# Side-chain swaps in a minibinder against an IS110 family transposase

The target was an IS110 family transposase from Methanothrix sp., possibly just one domain of the protein.

Target sequence: MKRQENKACGADIHKRFLMACILSRDGSKVLNRFDMTVEGVLCFASWLKDNNCKKVAVESTGNYWHLVYQVLDDEFEFILGNAFKTRRHSGAKTDKRDAEWLAELCLNNQIEPLNDSS

The 73-residue starting minibinder: MSSSDSDDSDDDALIKKILDLMNQVEQIMADFPDDDANDADYEYLLKILVKLIKLFIKVQARKKQRKTKRKKQ

Co-folded model of the target and the binder:
């Protein structure tokens, strides 16, 4: 129970927006899209709280994820995934499917985090 | 509550400057060309924005700590 999260969020971060999916163990999911602005990321944080989701896995090339990390406080478990390591399947590739896949991996503790010593 | 008004006014003025700079950086980022020839410049603007957010948080925390100490006296 304490080691197994009931919900996990996968967030696929792009230059101008992020696509997020909260996946529950009962198979239900909620999808949303947020602007990559301070206000948009604050809305993302509020959405996570409204859904009682504390575990967030993100995938980002480059440094766009830093905005999300800085706005999310330490009450969230933030996991930065490696884009090359988390993309192992060859199914249809959309922003929604990428976010859902991240949420599934996160829920099952299958993300190899990209270590950040900062 | 009137004591140390200059320190609170200095922090308020600094907060307003930080918020103004954050708005300006976000405006530049919003208007930044969507050509991907040099995404490094966009990411540099993002770094600046993150640093401004960190500074905002620090000044707000300093201001709140100062108010808390005065109430305890």
């Amino acid at each position: 129970m304490k080691r197994q999260e009931n919900k996990a969020c996968g967030a696929d971060i792009h230059k101008r927006f992020l696509m997020a999916c909260i996946l529950s163990r009962d198979g239900s999911k909620v999808l949303n899209r947020f602007d990559m602005t301070v206000e948009g990321v604050l809305c993302f944080a509020s959405w996570l709280k409204d859904n009682n989701c504390k575990k967030v896995a993100v995938e980002s090339t480059g440094n766009y994820w830093h905005l999300v990390y800085q706005v999310l406080d330490d009450e969230f478990e933030f996991i930065l995934g490696n884009a090359f390591k988390t993309r192992r399947h060859s199914g249809a590739k959309t922003d929604k499917r990428d976010a859902e896949w991240l949420a599934e991996l996160c829920l099952n503790n299958q993300i190899e985090p990209l270590n950040d010593s900062s | 509550m009137s004591s140390s008004d200059s320190d609170d006014s200095d922090d308020d003025a600094l907060i307003k400057k930080i918020l103004d700079l954050m708005n300006q950086v976000e405006q530049i980022m919003a208007d930044f060309p969507d050509d991907d020839a040099n995404d490094a410049d966009y990411e540099y603007l993002l770094k600046i924005l993150v640093k401004l957010i960190k500074l905002f948080i620090k000044v707000q925390a300093r201001k709140k700590q100062r108010k808390t100490k005065r109430k305890k006296q």

The site on the target combined a basic loop carrying Lys15 and Arg16, a hydrophobic spot at Val38, and a mostly helical stretch around Tyr64, Leu67 and Gln70. The binder met it with two helices and the loop between them. All structures and binding outcomes here were computational estimates, and none was measured.

Each mutant was compared with the baseline, meaning the best design up to that point. Swaps always refer to binder residues.

## The two helices and their connecting loop

The first mutant combined Glu26Lys, Ala30Tyr, Tyr42Gln and Leu46Trp, and one would have expected it to bind far more weakly than the starting design. Originally, binder Glu26 hydrogen-bonded to the backbone of target Val38, Tyr42 lay against the target's Lys15, Arg16 and Tyr64, and Leu46 against its Tyr64 and Leu67. The mutant could not be placed reliably. Reversing a charge, removing a ring and adding bulk were all plausible causes, but could not be separated.

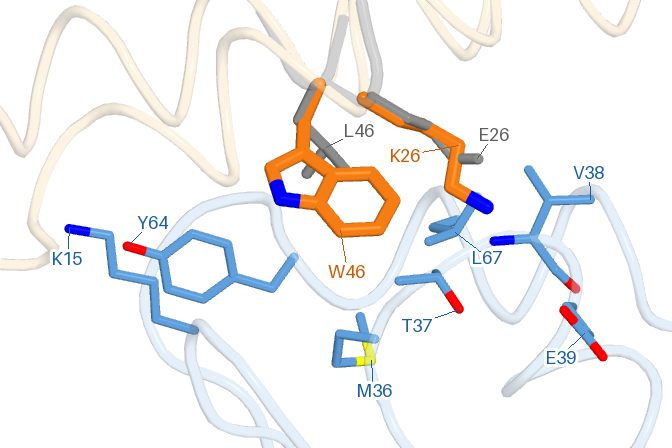
Leu46Trp and Glu26Lys laid onto the earlier pose near target Val38, Tyr64 and Leu67, with old side chains gray, new ones orange and target residues blue. Dashes in these pictures mark polar contacts in a single prediction; a bond that most other predictions lack is treated as absent in the text.

Predicted affinity after Ile57Lys stood above that of the baseline. The isoleucine, on the binder's second helix, had only grazed target Gln70, whereas lysine hydrogen-bonded to that residue's backbone. A long side chain ending in a donor probably suited this polar edge better than a branched hydrocarbon. Lys57 was carried forward.

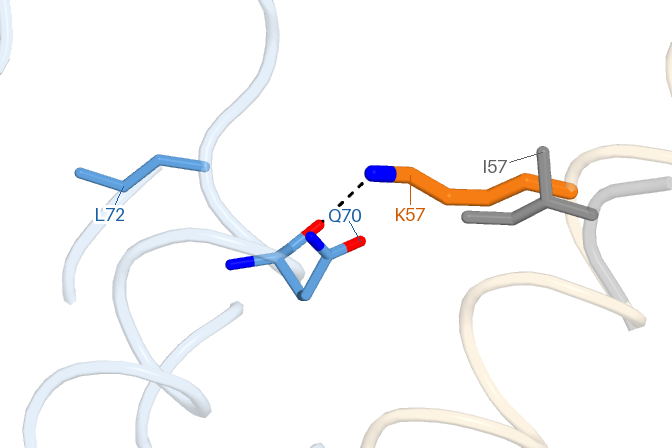
Ile57Lys beside target Gln70 and Leu72.

Placed together in that baseline, Glu26Met, Asp34Glu, Leu46Trp and Lys54Gln seemed highly unfavorable to modelled binding. Binder Glu26 had engaged target Thr37 and Val38, and loop residue Asp34 had formed a salt bridge with target Arg16. The binder's Leu46 and Lys54 had rested on target Tyr64 and Gln70, respectively. No dependable pose emerged. Methionine could not have reproduced glutamate's hydrogen bond, though the tryptophan shared with the first mutant was also a suspect.

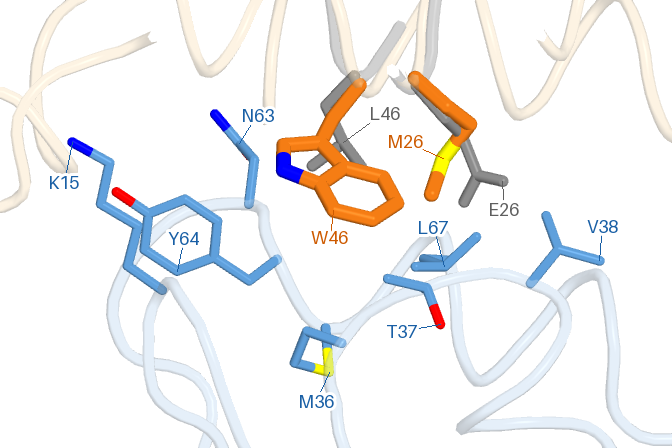
Glu26Met and Leu46Trp laid onto the earlier pose near target Thr37, Val38, Tyr64 and Leu67.

One would have expected the Asp36Glu mutant to bind about as tightly as the baseline. This binder loop position made no lasting target contact with either side chain, so lengthening it while keeping the charge presumably changed little. The swap was not kept.

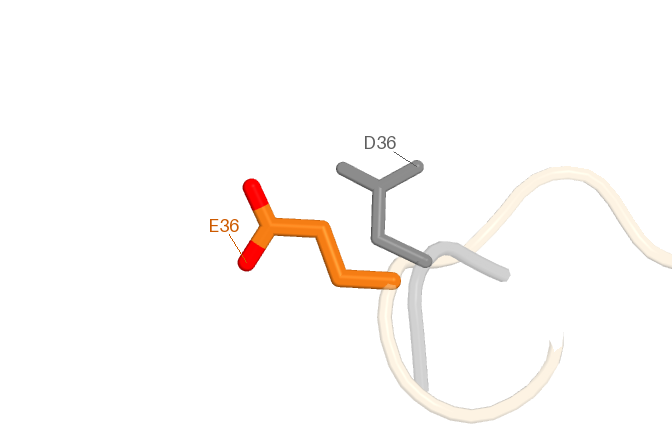
Asp36Glu, with no target residue close enough to be drawn.

## Along the second helix

After Gln27Arg, Leu46Tyr, Ile53Phe and Lys54Ile, computed affinity stood above the baseline's. Binder Leu46 had been touching target Tyr64. Tyrosine lay against both Tyr64 and Leu67 of the target and hydrogen-bonded to their backbone. Binder Phe53 kept isoleucine's contacts with target Val38 and Gln70 and extended them to Leu67 and Val71. Binder Ile54 met target Gln70 as the lysine had, while position 27, on the first helix, stayed out of steady contact.

Nearby, binder Val50 shifted from target Gln70 to Leu67, and binder Met22 and Glu26 lost their packing against target Val38. The aromatic rings probably filled the hydrophobic patch more fully, with tyrosine's hydroxyl adding a polar anchor, but no swap was tested alone. All four entered the baseline.

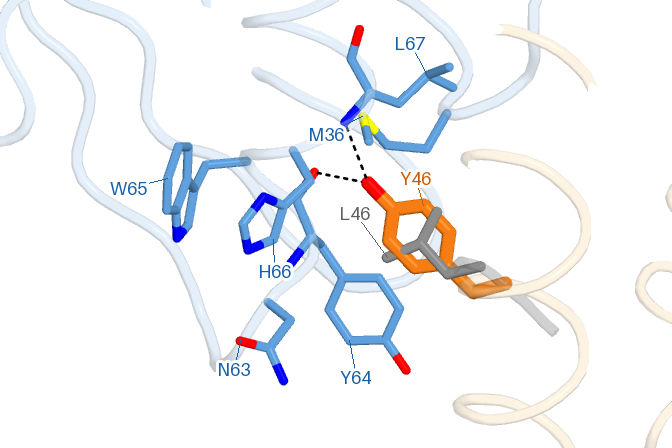
Leu46Tyr among target Asn63, Tyr64, Trp65, His66 and Leu67.

In this new baseline, Lys64Arg seemed inconsequential for predicted binding. The position lay farther along the second helix, where neither basic side chain held a target contact. The lysine stayed.

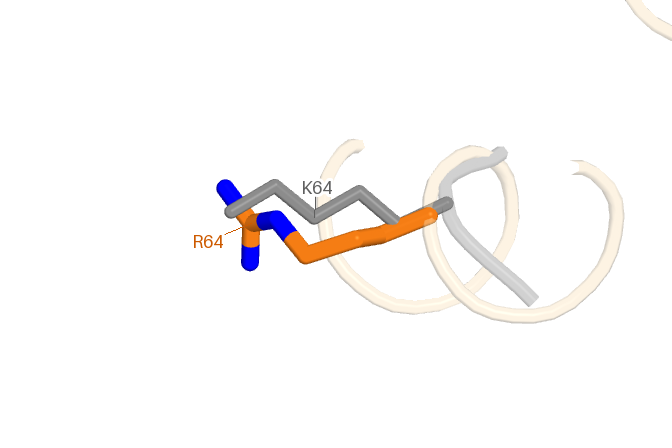
Lys64Arg, with no target residue near enough to show.

The Tyr42Asp mutant was expected to bind far more weakly than the baseline. The binder's tyrosine had nestled against target Lys15, Arg16 and Tyr64. Aspartate still touched Lys15 and formed salt bridges with both basic residues, and the backbone of binder Asp35 gained a hydrogen bond to target Lys15. However, the packing against target Arg16 and Tyr64 was gone. The likely lesson was that charge pairs, which must compete with water, could not replace a ring spanning the target's loop and helix.

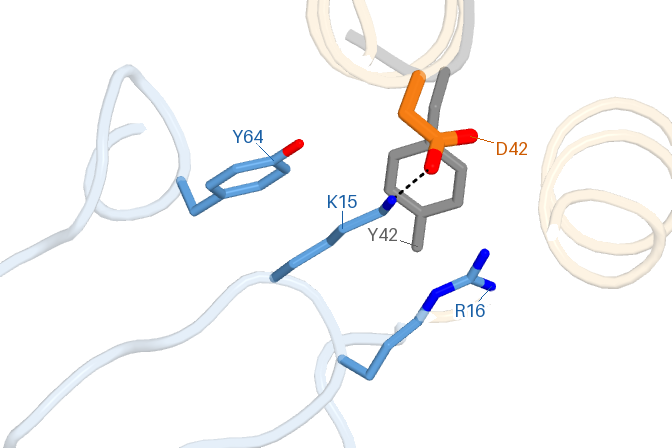
Tyr42Asp with target Lys15, Arg16 and Tyr64.

Modelled affinity after Glu26Tyr, Ala30Trp, Tyr46Met and Lys57Tyr fell far below the baseline's. In the baseline, binder Lys57 now hydrogen-bonded to both the backbone and side chain of target Gln70 and paired with target Asp73. The mutant removed that positive charge, along with the hydroxyl of binder Tyr46, and put large rings on the first helix. Its pose was too uncertain to show which change mattered.

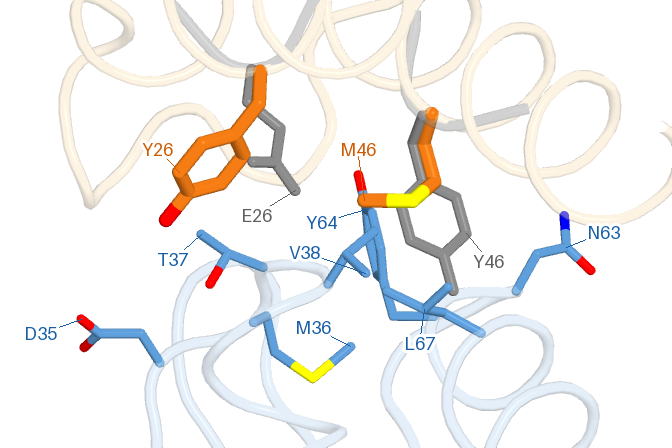
Tyr46Met and Glu26Tyr laid onto the earlier pose near target Thr37, Val38, Tyr64 and Leu67.

Lys57Gly on its own appeared unfavorable to predicted binding. Glycine lost the hydrogen bonds to target Gln70 and the salt bridge to target Asp73, and renewed packing of binder Glu26 against target Val38 did not compensate. This supported a role for lysine's charged tip, although glycine may also have loosened the helix.

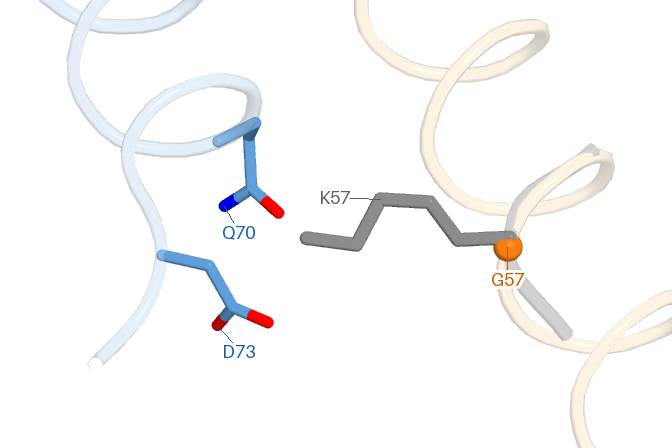
Lys57Gly opposite target Gln70 and Asp73.

## Polar contacts and the patch around target Val38

With Glu26Ser, Asp34Gln, Asp35Glu and Glu43His, one would have expected much weaker binding than the baseline's. Binder Ser26 no longer reached target Thr37 or Val38, and Gln34 merely brushed target Arg16 where there had been a salt bridge. Position 35 lost its faint contact with target Lys15, and position 43, on the second helix, moved its hydrogen bond from target Asn63 to Tyr64.

Unchanged binder residues let go as well: Phe32 of target Arg16, Val50 of target His66, and Phe53 of target Leu67. Losing several polar anchors together may have unsettled the whole interface.

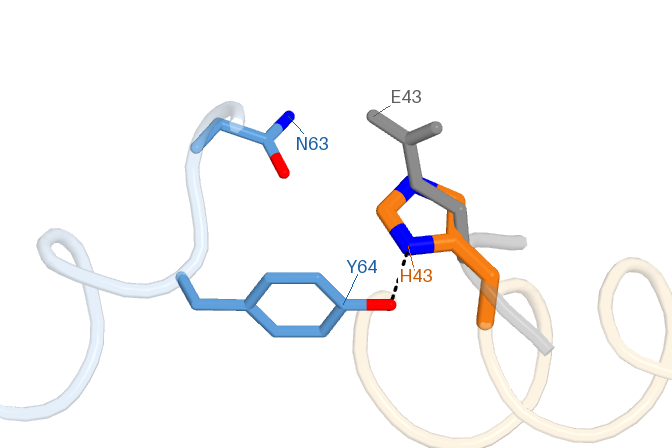
Glu43His beside target Asn63 and Tyr64.

Predicted affinity after Ile15Met, Glu26Gln, Glu43Asn and Val59Ala stood about level with the baseline's. Binder Gln26 preserved the hydrogen bond to the backbone of target Val38 and lay against that residue and Thr37. Binder Asn43 switched from target Asn63 to Tyr64, as histidine had, suggesting that the switch alone did not explain the previous loss. Positions 15 and 59 had no stable target contact before or after. None of these swaps was kept.

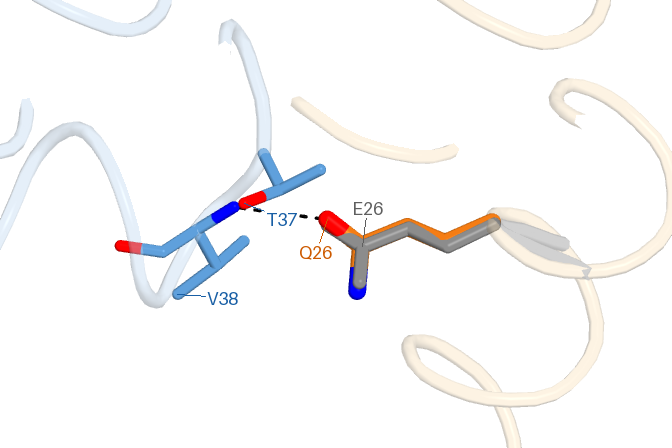
Glu26Gln next to target Thr37 and Val38.

Together, Pro33Arg, Tyr46His, Leu49Ile and Phe53Asn seemed strongly unfavorable to computed binding. Binder Tyr46, Leu49 and Phe53 had between them covered target Val38, Tyr64, Leu67 and Val71, while Pro33 had skimmed target Arg16. Smaller, more polar residues at 46 and 53 plausibly matched that greasy surface poorly, and removing proline may have relaxed the loop. There was no trustworthy pose to check either idea against.

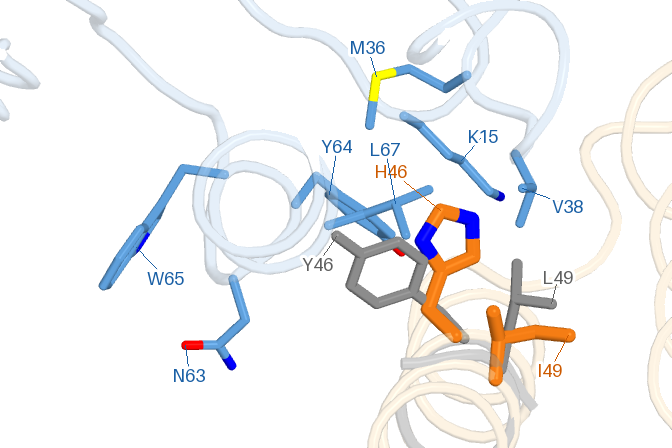
Tyr46His and Leu49Ile laid onto the earlier pose near target Val38, Tyr64 and Leu67.

The mutant carrying Glu26Asn, Leu49Met, Val50Ile and Phe53Leu was expected to bind far more weakly than the baseline. Binder Met49 still met target Val38, and Ile50 still met target His66 and Leu67. The visible losses were elsewhere: binder Asn26 held no target contact, and Leu53 kept only target Gln70, giving up Val38, Leu67 and Val71. Shorter reach at 26 and 53 was a reasonable explanation, though their shares remained unknown.

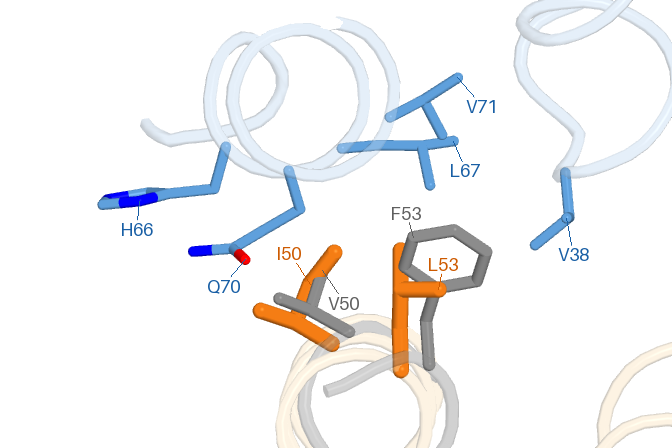
Phe53Leu and Val50Ile with target Val38, His66, Leu67, Gln70 and Val71.

## The flanks at target Arg16 and Asp73

After Glu26Arg, Asp34Glu, Tyr42Trp and Lys57Met, predicted affinity stood far below the baseline's. Binder Asp34 and Tyr42 had both engaged target Arg16, and both were enlarged. Arginine at 26 lacked the acceptor that had bonded to the backbone of target Val38, and methionine at 57 had no charge to offer target Asp73. Any of these could have contributed, as the complex could not be modelled with confidence.

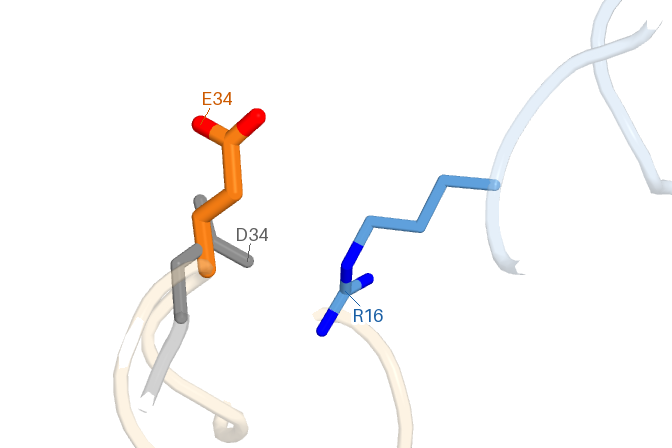
Asp34Glu laid onto the earlier pose beside target Arg16.

Ala61Arg appeared to make little difference to modelled binding. The alanine, a helical turn beyond binder Lys57, had no persistent target contact, and arginine made only a glancing one with target Asp73. Bringing an opposite charge nearby was apparently not enough, and the swap was left out.

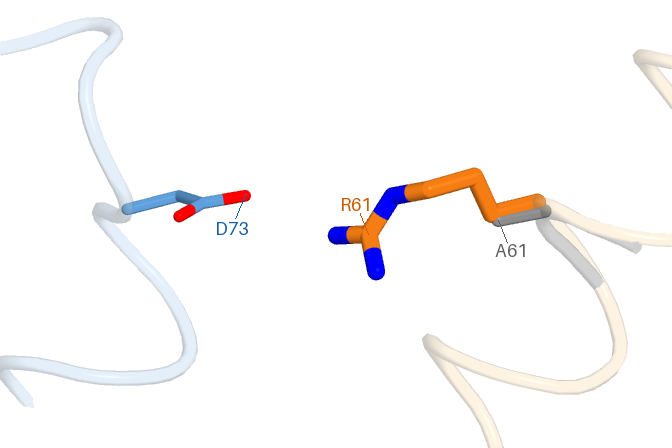
Ala61Arg near target Asp73.

One would have expected Met29Gln to weaken binding greatly relative to the baseline. Binder Met29, on the first helix, had hydrogen-bonded to target Arg16 through its own backbone, and the mutant gave no reliable pose. That contact did not explain the result, since glutamine has the same backbone. Perhaps the hydrophobic methionine helped hold the binder's helices and loop in shape.

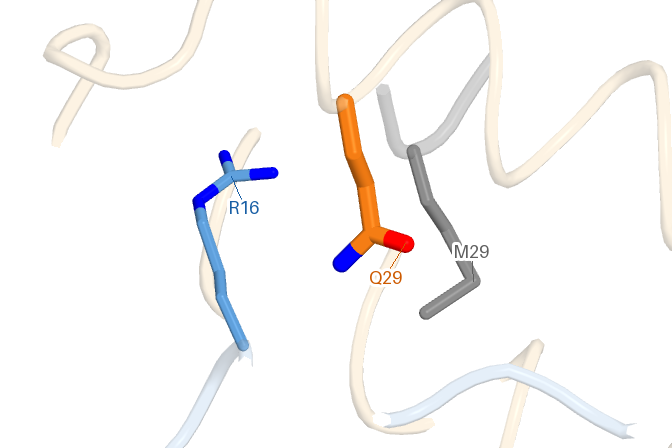
Met29Gln laid onto the earlier pose beside target Arg16.

## Across the target's Val38 and Tyr64 surfaces

Computed affinity after Glu26Gln alone stood roughly level with the baseline's. Glutamine kept the contact with target Thr37 and the hydrogen bond to the backbone of target Val38, and added packing against that valine. Binder Tyr46 also picked up target Asn63. Position 26 therefore seemed to need an acceptor of the right length more than a negative charge. The baseline retained glutamate.

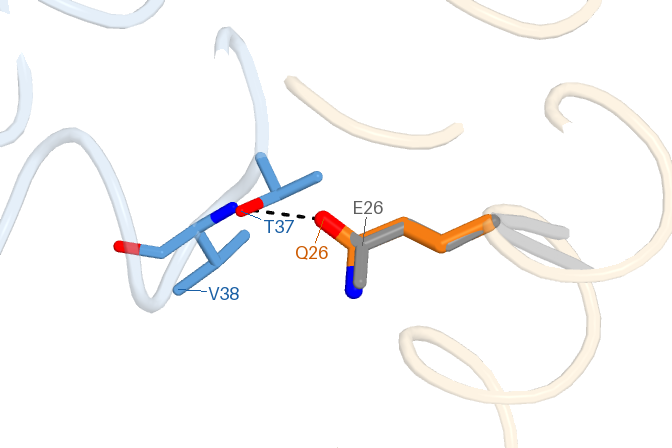
Glu26Gln with target Thr37 and Val38.

Placed in the baseline, Phe32Glu, Asp34Tyr, Tyr46Asn and Ile54Gln seemed unfavorable to predicted binding. Binder position 32 kept its backbone hydrogen bond to target Arg16, and position 54 still touched target Gln70. Binder Tyr34, however, traded the salt bridge with target Arg16 for packing, and Asn46 retained only its packing against target Tyr64. Binder Glu43 also lost target Asn63, and Phe53 lost target Leu67. Thinner coverage of the helix and the missing charge pair were both plausible causes.

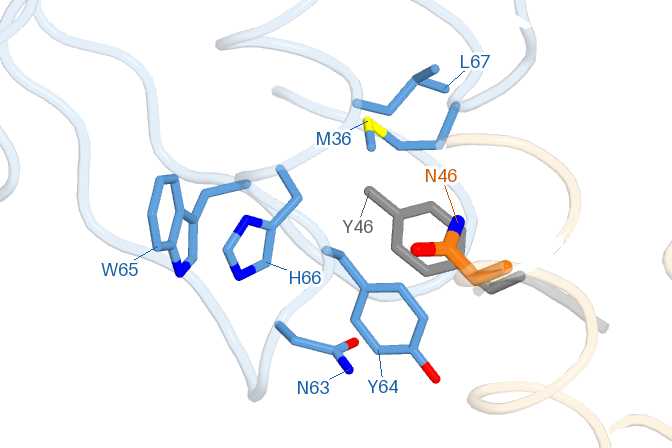
Tyr46Asn among target Asn63, Tyr64, Trp65, His66 and Leu67.

## The whole interface

The best design overall carried Ile57Lys plus the jointly introduced Gln27Arg, Leu46Tyr, Ile53Phe and Lys54Ile. It was predicted to bind far better than the starting design, with a confidently modelled interface.

Its sequence: MSSSDSDDSDDDALIKKILDLMNQVERIMADFPDDDANDADYEYLYKILVKLFILFKKVQARKKQRKTKRKKQ

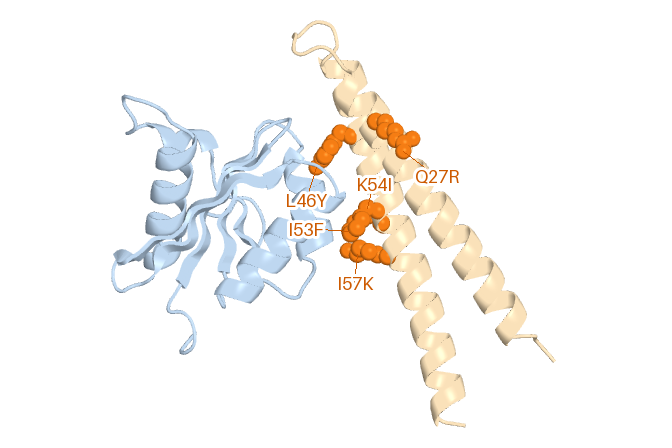
The final complex, with the target pale blue, the binder pale orange and side chains that differ from the start as orange spheres.

The predictions favored an aromatic face on the binder's second helix: Tyr42 spanning target Lys15, Arg16 and Tyr64, Tyr46 packing and hydrogen-bonding at target Tyr64 and Leu67, and Phe53 covering target Val38, Leu67, Gln70 and Val71. The binder's aliphatic Leu49, Val50 and Ile54 filled in around them. Of the rings, only Tyr42 was tested alone.

Around that core, they favored binder lysine at 57 for target Gln70 and Asp73, glutamate or glutamine at 26 for the backbone of target Val38, and methionine at 29. Binder Asp34 and Asp39 paired with target Arg16 and Lys15, respectively, though their individual worth was not established. Swaps at binder positions 36, 61 and 64 offered no predicted gain.

The predictions argued against trading the binder's Tyr42 ring for an acid, replacing Met29 with polar glutamine, or removing the Lys57 side chain. Less directly, through combined swaps, they also disfavored shortening position 26, putting tryptophan at 46, and using smaller side chains in place of the rings at 46 and 53.